One arginine sets the character of this site. It stands on a target helix with its positive charge exposed, next to a proline, and a second arginine waits on a nearby loop. Between and beyond them lies a greasy patch of isoleucine, leucine, methionine and tyrosine. A binder here has to satisfy charge and cover oil at once.

The target is a SWIM zinc finger family protein from Mycoplasmatota, and the binder is a minibinder of 64 residues. Both the structures and the binding outcomes below are computed, and no experiment has yet tested them.

Target sequence: MGLKELSSYRSMWKGYDYYIQGNVLEIEKLNDQEFNAKVRNDENKIYNIHLDLNHPRKSTCNCPPADGRRVICKHMVSSYFAIFPEKAKEYIEEIERYEKEEEERFQQTINNNARRTNKRH

Starting binder sequence: PPPEEAGMTREDLEMQEDVNRYADEIEALGDEAAADEAFMHTFTHGPEAARELARELLERRRRS

Modelled complex:
Amino acid sequence: MGLKELSSYRSMWKGYDYYIQGNVLEIEKLNDQEFNAKVRNDENKIYNIHLDLNHPRKSTCNCPPADGRRVICKHMVSSYFAIFPEKAKEYIEEIERYEKEEEERFQQTINNNARRTNKRH
Amino acid sequence: PPPEEAGMTREDLEMQEDVNRYADEIEALGDEAAADEAFMHTFTHGPEAARELARELLERRRRS
Repeated sequence: MGLKELSSYRSMWKGYDYYIQGNVLEIEKLNDQEFNAKVRNDENKIYNIHLDLNHPRKSTCNCPPADGRRVICKHMVSSYFAIFPEKAKEYIEEIERYEKEEEERFQQTINNNARRTNKRH
Repeated sequence: PPPEEAGMTREDLEMQEDVNRYADEIEALGDEAAADEAFMHTFTHGPEAARELARELLERRRRS
């Protein structure tokens, strides 16, 4: 498992894990494109999220890393998954497929190393 | 094991800053929809994939 290749998944994984643990306490649909959410952190502090799916750069979270910044934190990712649980399912299925493919590639590497001295077809 | 830290990694922040920089430049070139698309990709595919998309969209815009 390559650490650099996992950085994208690790960022999303933290949001997924937060969602699965039940830390998204509340979701309010304002319209088809905008939602408010409340997400509890490890210290039971509640952060307020606003998601704008039509203009995503206007989305916010008041957690310290995201407050006053245009960043997507794990609280925003967890809220997105709570709003669209089918996306959370797609995400975990993709991770499982990636892990299976990496396992198969590792097994083939072991087999190919055993055959390198026999370079014939 | 589940993470205990509530923040983002430094690497995540750096990639998101790159996405923001590319998106700002795309918007300055007049394509707000593409800038929004690049940022939204962070939600759906993570910051690394979003950075690559944002770079591609910016390069396409510059060539036109």

The arginine is the target's Arg57, its neighbor is Pro56, and the loop arginine is Arg70. In the starting design, binder helix 2 brings acids to them: Asp24 forms salt bridges with both arginines, and Glu27 forms one with Arg57. Helix 3 supplies the grease. Phe39 covers Pro56, Arg57, Arg70 and Ile72, while Phe43 sits among Leu51, Ile72, Met76 and Tyr80. Each candidate below changes two binder residues and is compared with the parent, the best design so far.

The first candidate is E27P/A35Q. In the parent, Glu27 on helix 2 holds its salt bridge with the target's Arg57, and Ala35 on helix 3 only grazes the same arginine. Predicted affinity class for E27P/A35Q: compromised, so the parent stays. The model gives no reliable placement for the new residues, so their contacts can't be read. A likely factor is that proline has no charge to offer Arg57, though the pair can't be separated.

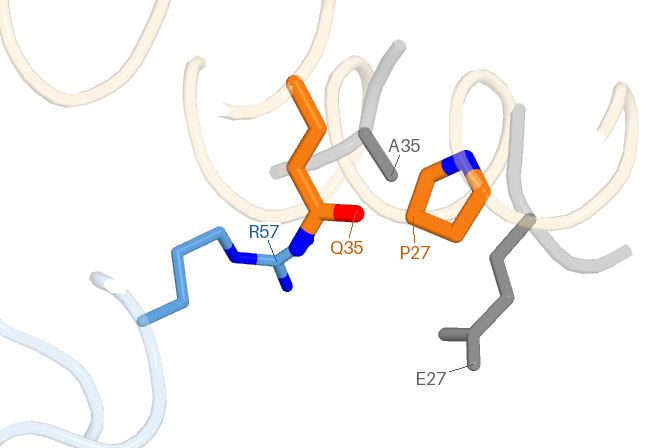
Close-up of E27P and A35Q near the target's Arg57, with the old side chains gray, the new ones orange and the target's residues blue. In every panel, a dashed line is a polar contact in that particular model; the text goes by what most predictions agree on, which may be fewer bonds.

The next candidate is P2R/A35W. Pro2, in the loop at the binder's start, has no steady contact with the target, and Ala35 again just brushes Arg57. The affinity of the P2R/A35W variant, set against the parent, is predicted to come out behind, and the parent is kept. Again no trustworthy pose shows where the new side chains go. Tryptophan is far bulkier than alanine and may not fit beside Arg57, but the added arginine could matter too.

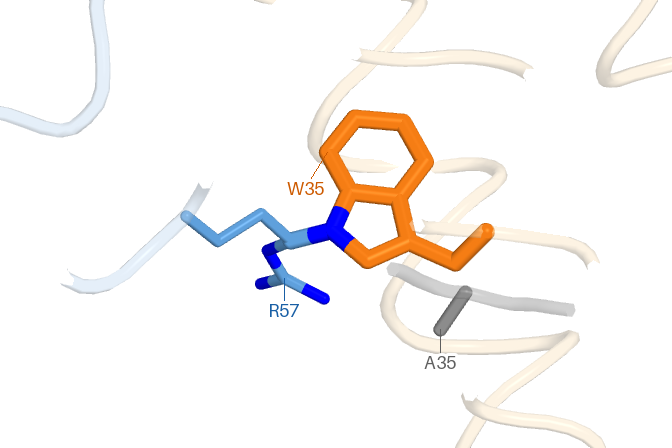
Close-up of A35W near the target's Arg57.

Then comes F39L/F43L, which trims both helix 3 phenylalanines. Phe39 lies over the target's Pro56, Arg57, Arg70 and Ile72; Phe43 reaches Leu51, Ile72, Met76 and Tyr80. Here's what F39L/F43L is predicted to do to this binder: it lowers affinity, and the parent stands. The new contacts are unresolved. Leucine is still greasy, but it is smaller than phenylalanine and lacks the flat ring, so it probably covers less of this surface.

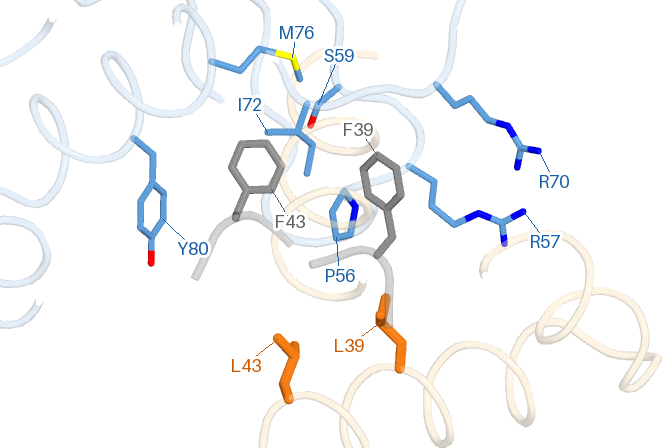
Close-up of F39L and F43L, laid onto the earlier design's pose, with the target's Pro56, Arg57, Ser59, Arg70, Ile72, Met76 and Tyr80.

The next candidate, D24F/F39L, repeats one of those mutations with a new partner. Asp24 on helix 2 bridges the target's Arg57 and Arg70, and Phe39 covers the same two arginines along with Pro56 and Ile72. Following D24F/F39L, this binder is predicted to bind the target less tightly, so neither mutation is carried forward. No dependable pose comes with it. Phenylalanine cannot answer two positive charges as aspartate does, which may explain part of the loss; F39L may account for the rest.

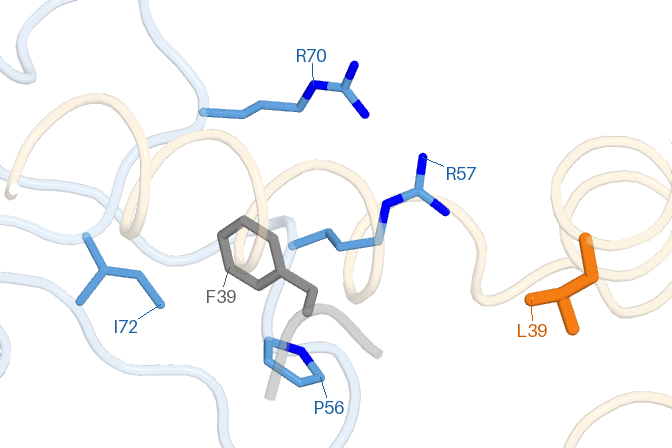
Close-up of F39L, laid onto the earlier design's pose, with the target's Pro56, Arg57, Arg70 and Ile72.

Next is E4I/T42S. Glu4 on helix 1 has no steady contact, while Thr42 on helix 3 rests against the target's Ile72. Predicted affinity class for E4I/T42S: unaltered, and the parent stays. Ile4 still finds no lasting partner, and Ser42 only skims Met12 and Ile72. Elsewhere, binder Pro47 gains contact with the target's Ser8, and Asp36 loses its hydrogen bond to His55. Serine is only slightly smaller than threonine, which fits so small an effect.

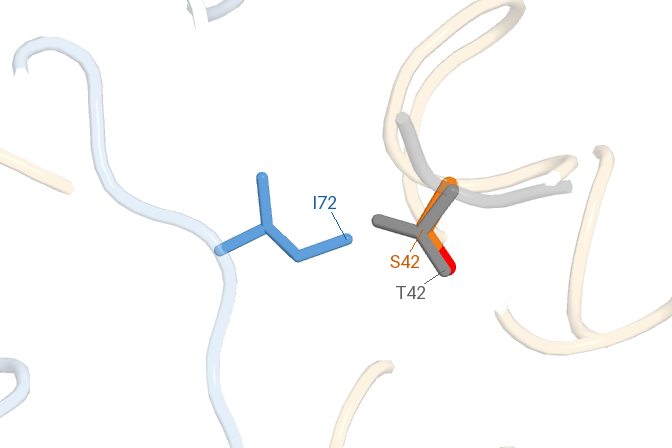
Close-up of T42S near the target's Ile72.

The next candidate is A35D/E48R. Ala35 grazes the target's Arg57, and Glu48 on helix 4 lightly touches the target's Ser8. The affinity of the A35D/E48R variant, set against the parent, is predicted to come out even, and the parent is kept. Asp35 does form a salt bridge with Arg57, and Arg48 lightly touches the target's Glu5 and Ser8. One possible reading is that Arg57, already paired with Asp24 and Glu27, gains little from a further acid.

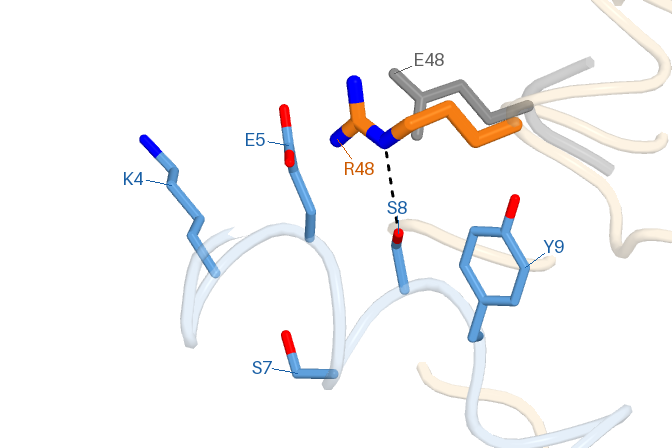
Close-up of E48R with the target's Lys4, Glu5, Ser7, Ser8 and Tyr9.

G7D/D12K follows. Gly7 on helix 1 lies close to two target lysines, Lys14 and Lys74, but has no side chain to offer them. Asp12 on helix 2 lightly touches the target's Ser7 and Ser11. Here's what G7D/D12K is predicted to do to this binder: it raises affinity, and by a large margin. Both mutations are carried forward into a new parent. Asp7 now forms a salt bridge with Lys74, while Lys12 makes only light contact with Met12 and Trp13. Phe43 also picks up Val77, and Asp36 loses its bond to His55. Opposite charges meeting at Lys74 are the clearest candidate for the gain, though D12K may contribute.

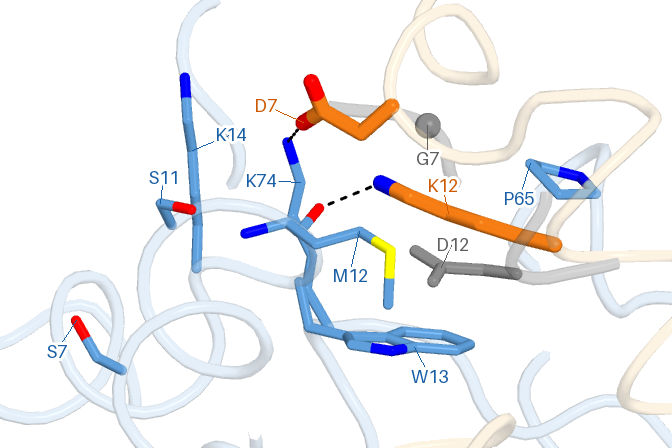
Close-up of G7D and D12K with the target's Ser7, Ser11, Met12, Trp13, Lys14, Pro65 and Lys74.

On this new parent, the next candidate is E5L/A23D. The binder's Glu5, on helix 1, rests against the target's Pro65, and Ala23 on helix 2 skims Arg57. Following E5L/A23D, this binder is predicted to bind the target much less tightly, and the parent stays. The model can't place the new residues with confidence. The result is not easily explained: an acid at 23 might have been expected to suit Arg57, and leucine to suit a proline.

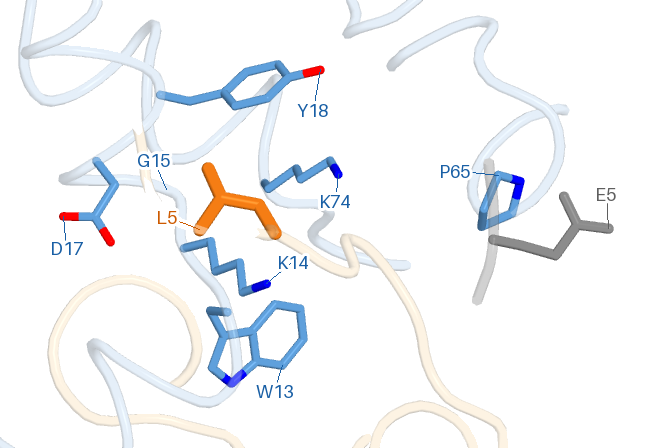
Close-up of E5L, laid onto the earlier design's pose, with the target's Trp13, Lys14, Gly15, Asp17, Tyr18, Pro65 and Lys74.

The next candidate is T42L/A49V. Thr42 leans on the target's Ile72, and its backbone hydrogen-bonds to Tyr9; Ala49 on helix 4 has no steady contact. Predicted affinity class for T42L/A49V: improved. Both mutations join the parent. Leu42 keeps its place against Ile72 but loses the backbone bond. Val49 settles against the target's Glu5 and Ser8, with a backbone hydrogen bond to Ser8. Lys12 now bonds to Ser7 and Asn20 to Arg70, Phe39 regains Arg70, and Glu32 drops His55. Larger nonpolar side chains probably bury more surface here, but the two mutations can't be ranked.

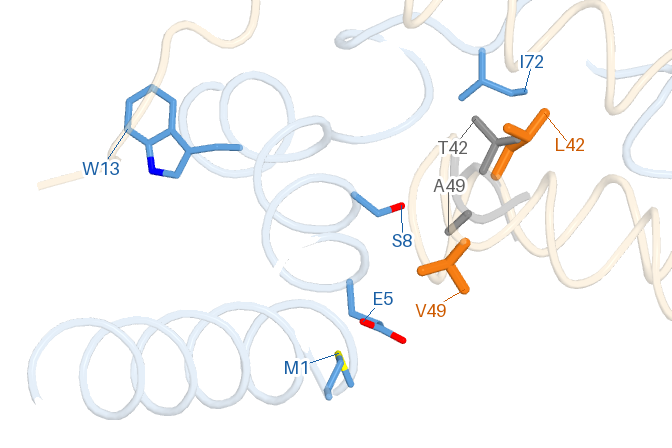
Close-up of T42L and A49V with the target's Met1, Glu5, Ser8, Trp13 and Ile72.

Next comes E4A/D36F. Glu4 still touches nothing steadily. Asp36, on helix 3, is busy: it hydrogen-bonds to the target's His55, lies against His55 and Pro56, and forms a salt bridge with Arg57. The affinity of the E4A/D36F variant, set against the parent, is predicted to come out behind, so the parent is unchanged. Phe36 keeps only Pro56. Ala23 gains Arg57, but Asn20 and Phe39 lose Arg70, and Thr44 loses Tyr80. A greasy ring cannot replace the polar contacts of aspartate, which is the likely cost.

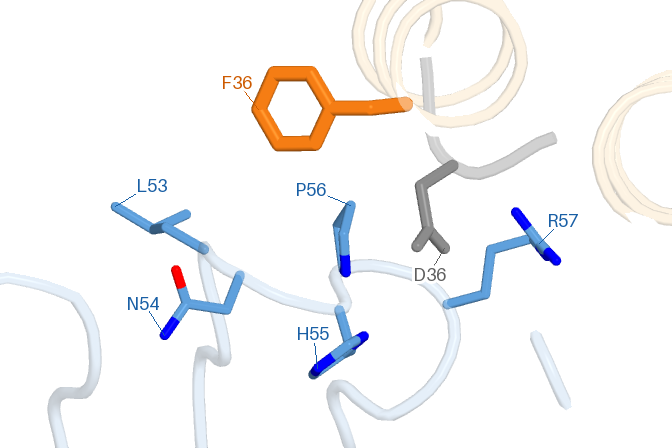
Close-up of D36F with the target's Leu53, Asn54, His55, Pro56 and Arg57.

The next candidate is T44G/R55E. Thr44, near the end of helix 3, lies against the target's Tyr80, and Arg55 on helix 4 has no steady contact. Here's what T44G/R55E is predicted to do to this binder: it keeps affinity about unchanged, and the parent stays. Gly44 merely skims Tyr9 and Met12, Glu55 still reaches nothing, and Asn20 loses its bond to the Arg70 side chain. The contact with Tyr80 through this small side chain seems to be worth little.

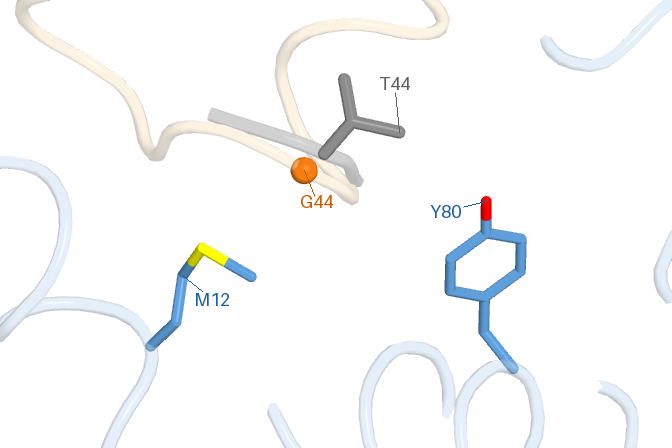
Close-up of T44G with the target's Met12 and Tyr80.

A6E/D36N returns to position 36. Ala6 on helix 1 has no steady contact, and Asp36 has the His55, Pro56 and Arg57 contacts already described. Following A6E/D36N, this binder is predicted to bind the target more tightly, and both mutations are carried forward. Asn36 hydrogen-bonds to the backbone of the target's Asn54 and stays against Pro56; Glu6 still touches nothing steadily. Ala23 gains Arg57 and Glu32 regains His55, while Phe39 loses Arg70 and Glu48 loses Ser7. Asparagine gives up the charge but stays polar, unlike phenylalanine, and that may be what this spot needs.

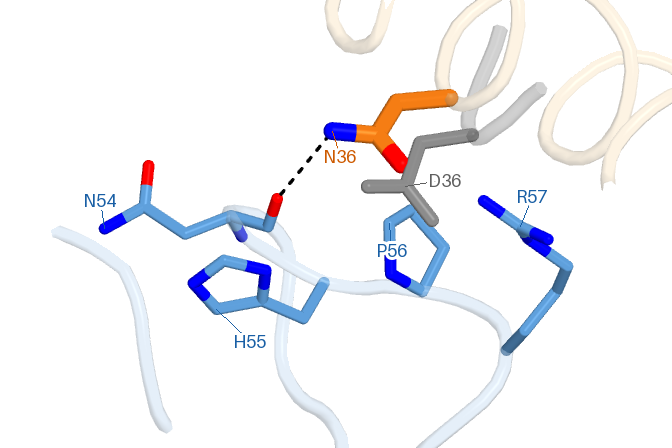
Close-up of D36N with the target's Asn54, His55, Pro56 and Arg57.

With that parent in place, the next candidate is K12Y/E27P. Lys12 rests against the target's Ser11, and Glu27 holds its salt bridge with Arg57. Predicted affinity class for K12Y/E27P: severely compromised, and the parent stays. Tyr12 keeps Ser11 and even adds a hydrogen bond to the backbone of Ile72, and Gln16 gains Val71. Pro27, however, only grazes Arg57, and Asn20, Ala23 and Glu32 lose contacts with Arg70, Arg57 and His55 respectively. The lost charge at 27 is the likelier culprit, since Tyr12 is well occupied.

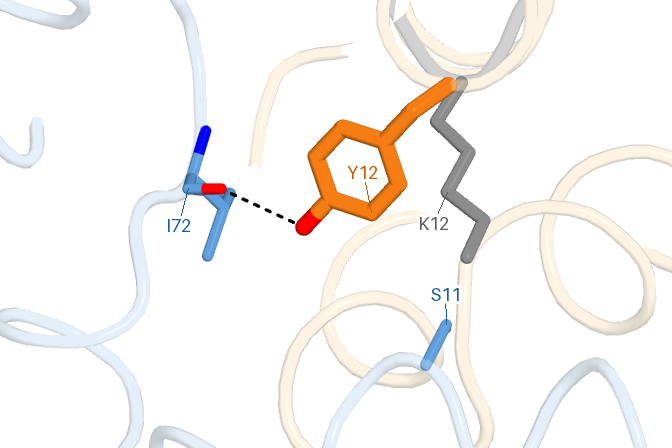
Close-up of K12Y with the target's Ser11 and Ile72.

The next candidate is E4K/M40E. Glu4 has no steady partner, and Met40 on helix 3 nestles against the target's Leu53, Pro56 and Tyr80. The affinity of the E4K/M40E variant, set against the parent, is predicted to come out behind, and the parent is kept. Lys4 finds Trp13, but Glu40 retains only Pro56, and Asn20 loses its bond to the Arg70 side chain. A charged side chain is probably a poor match for this largely nonpolar pocket.

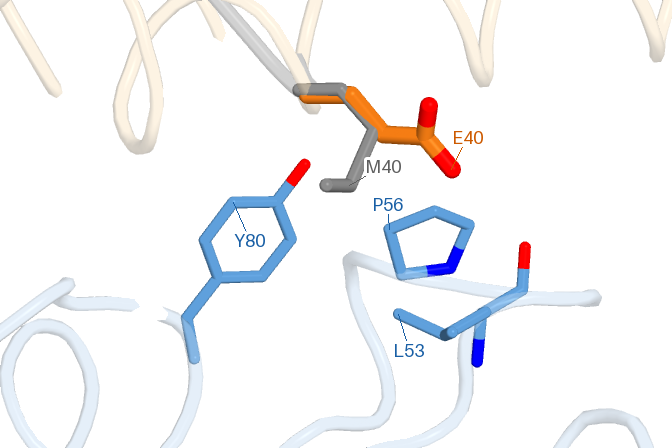
Close-up of M40E with the target's Leu53, Pro56 and Tyr80.

Next is E32L/G46H. Glu32 on helix 3 hydrogen-bonds to the target's His55, and Gly46, in the loop between helices 3 and 4, makes a backbone hydrogen bond to Ser8. Here's what E32L/G46H is predicted to do to this binder: it lowers affinity sharply, so the parent stands. No reliable pose is available. Leucine can't make the hydrogen bond to His55, and histidine adds bulk where glycine has none; either could be at fault.

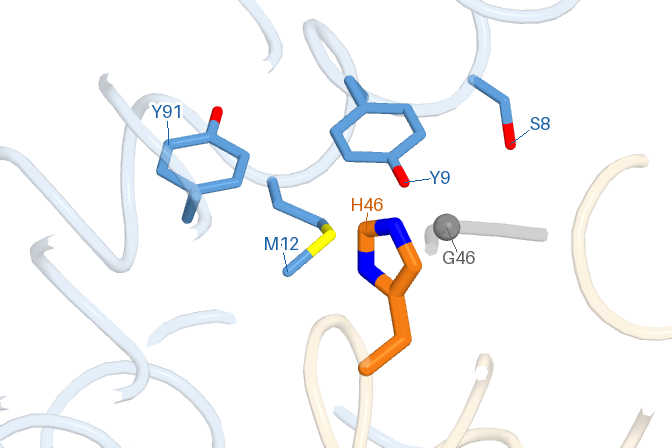
Close-up of G46H, laid onto the earlier design's pose, with the target's Ser8, Tyr9, Met12 and Tyr91.

P3N/G46I tests the same glycine with another partner. Pro3 on helix 1 has no steady contact, and Gly46 holds Ser8 through its backbone. Following P3N/G46I, this binder is predicted to bind the target far less tightly, and the parent stays. The new contacts are again unresolved. Because Pro3 touches nothing steadily, suspicion falls on position 46, where isoleucine, like histidine, adds bulk.

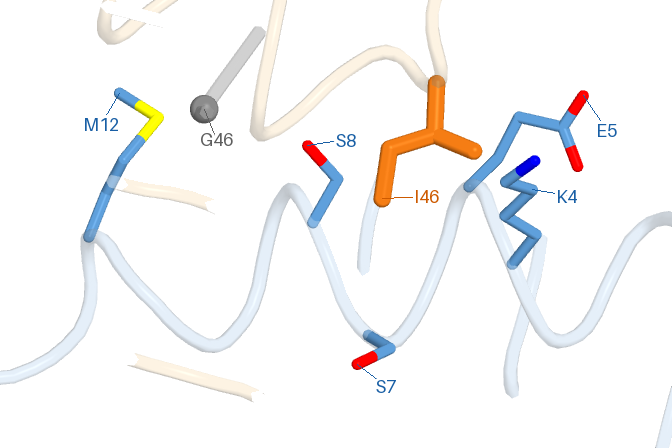
Close-up of G46I, laid onto the earlier design's pose, with the target's Lys4, Glu5, Ser7, Ser8 and Met12.

The next candidate is P3L/D24N. Pro3 is again without a partner, and Asp24 forms its salt bridges with the target's Arg57 and Arg70. Predicted affinity class for P3L/D24N: compromised, and the parent is kept. Leu3 touches nothing steadily, and Asn24 manages a hydrogen bond to Arg57 alone. Met8 and Gln16 gain Val71 and Phe39 gains Arg70, yet Asn20 loses its bond to the Arg70 side chain. Asparagine is close to aspartate in size but uncharged, so the missing charge is the likely reason.

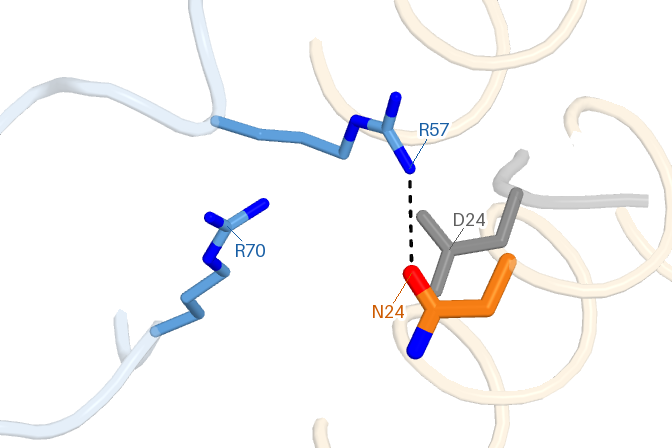
Close-up of D24N with the target's Arg57 and Arg70.

Next comes A23F/T44R. Ala23 sits against the target's Arg57, and Thr44 against Tyr80. The affinity of the A23F/T44R variant, set against the parent, is predicted to come out far behind, so the parent is unchanged. The model offers no firm pose. Both new side chains are much larger than the old ones, and crowding at either position could be responsible.

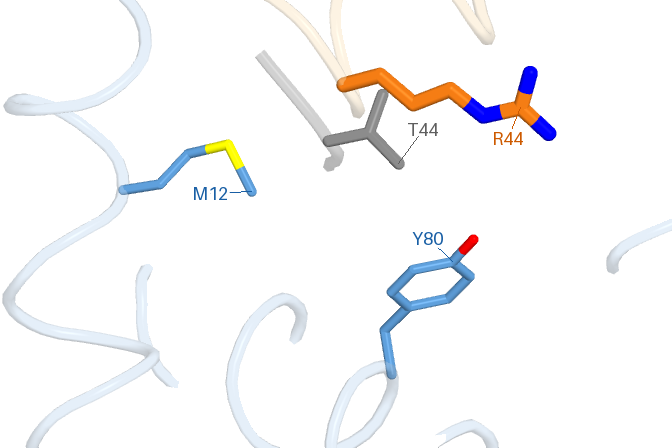
Close-up of T44R with the target's Met12 and Tyr80.

The next candidate is P47V/E52L, both on helix 4. Pro47 lies against the target's Ser11, and Glu52 lightly touches Lys4. Here's what P47V/E52L is predicted to do to this binder: it lowers affinity by a wide margin, and the parent stays. The new contacts can't be read. Leucine gives up a negative charge near Lys4, but so light a contact hardly accounts for the size of the drop.

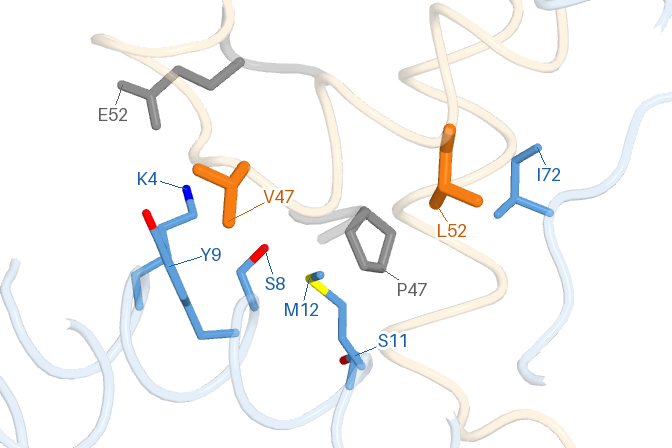
Close-up of P47V and E52L, laid onto the earlier design's pose, with the target's Lys4, Ser8, Tyr9, Ser11, Met12 and Ile72.

The overall best is therefore the parent that emerged from A6E/D36N. It carries G7D, D12K, T42L, A49V, A6E and D36N, and is predicted to bind far better than the starting design.

Final binder sequence: PPPEEEDMTREKLEMQEDVNRYADEIEALGDEAAANEAFMHLFTHGPEVARELARELLERRRRS

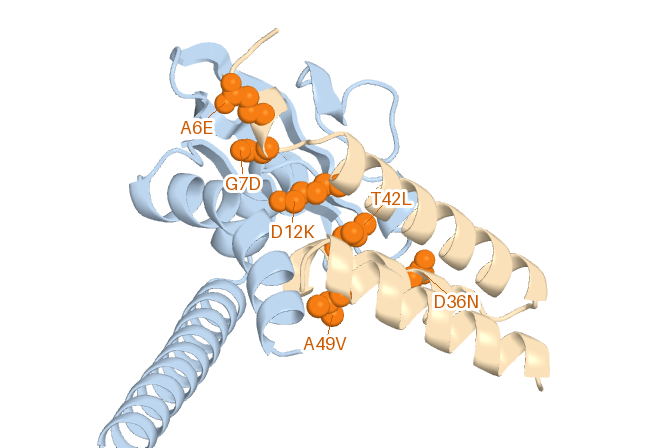
The whole final complex, with the target pale blue, the binder pale orange and the side chains that differ from the start shown as orange spheres.

What does this target want from a binder? The predictions favor acids facing its basic residues. Asp24 serves Arg57 and Arg70, and neither phenylalanine nor asparagine replaces it well. Glu27 serves Arg57, and proline there accompanies a loss both times. Asp7 meets Lys74 in the largest single step forward, though D12K came with it. More acid isn't always better: Asp35 adds a salt bridge without a predicted gain, and A23D falls in a losing pair.

Helix 3 should cover the greasy patch. The predictions favor phenylalanine at 39 and 43, where leucine appears only in losing pairs, and a nonpolar side chain such as methionine at 40. At 42, leucine against Ile72 looks favorable, though it arrived with A49V; serine there costs nothing visible. Position 36, at the edge of the patch, favors a polar side chain, with asparagine ahead of aspartate and phenylalanine behind, allowing for the partner mutations.

Near the target's Ser8, the predictions favor keeping Gly46 free of a side chain, and they look kindly on Val49. Keeping Ala23 small also seems prudent, since both larger replacements sit in badly losing pairs. Position 44 tolerates glycine, but arginine there is suspect. The losses with E5L and P47V/E52L are cautions without a clear cause. In short, match the charges, fill the greasy patch with rings, and avoid bulk where the binder comes closest.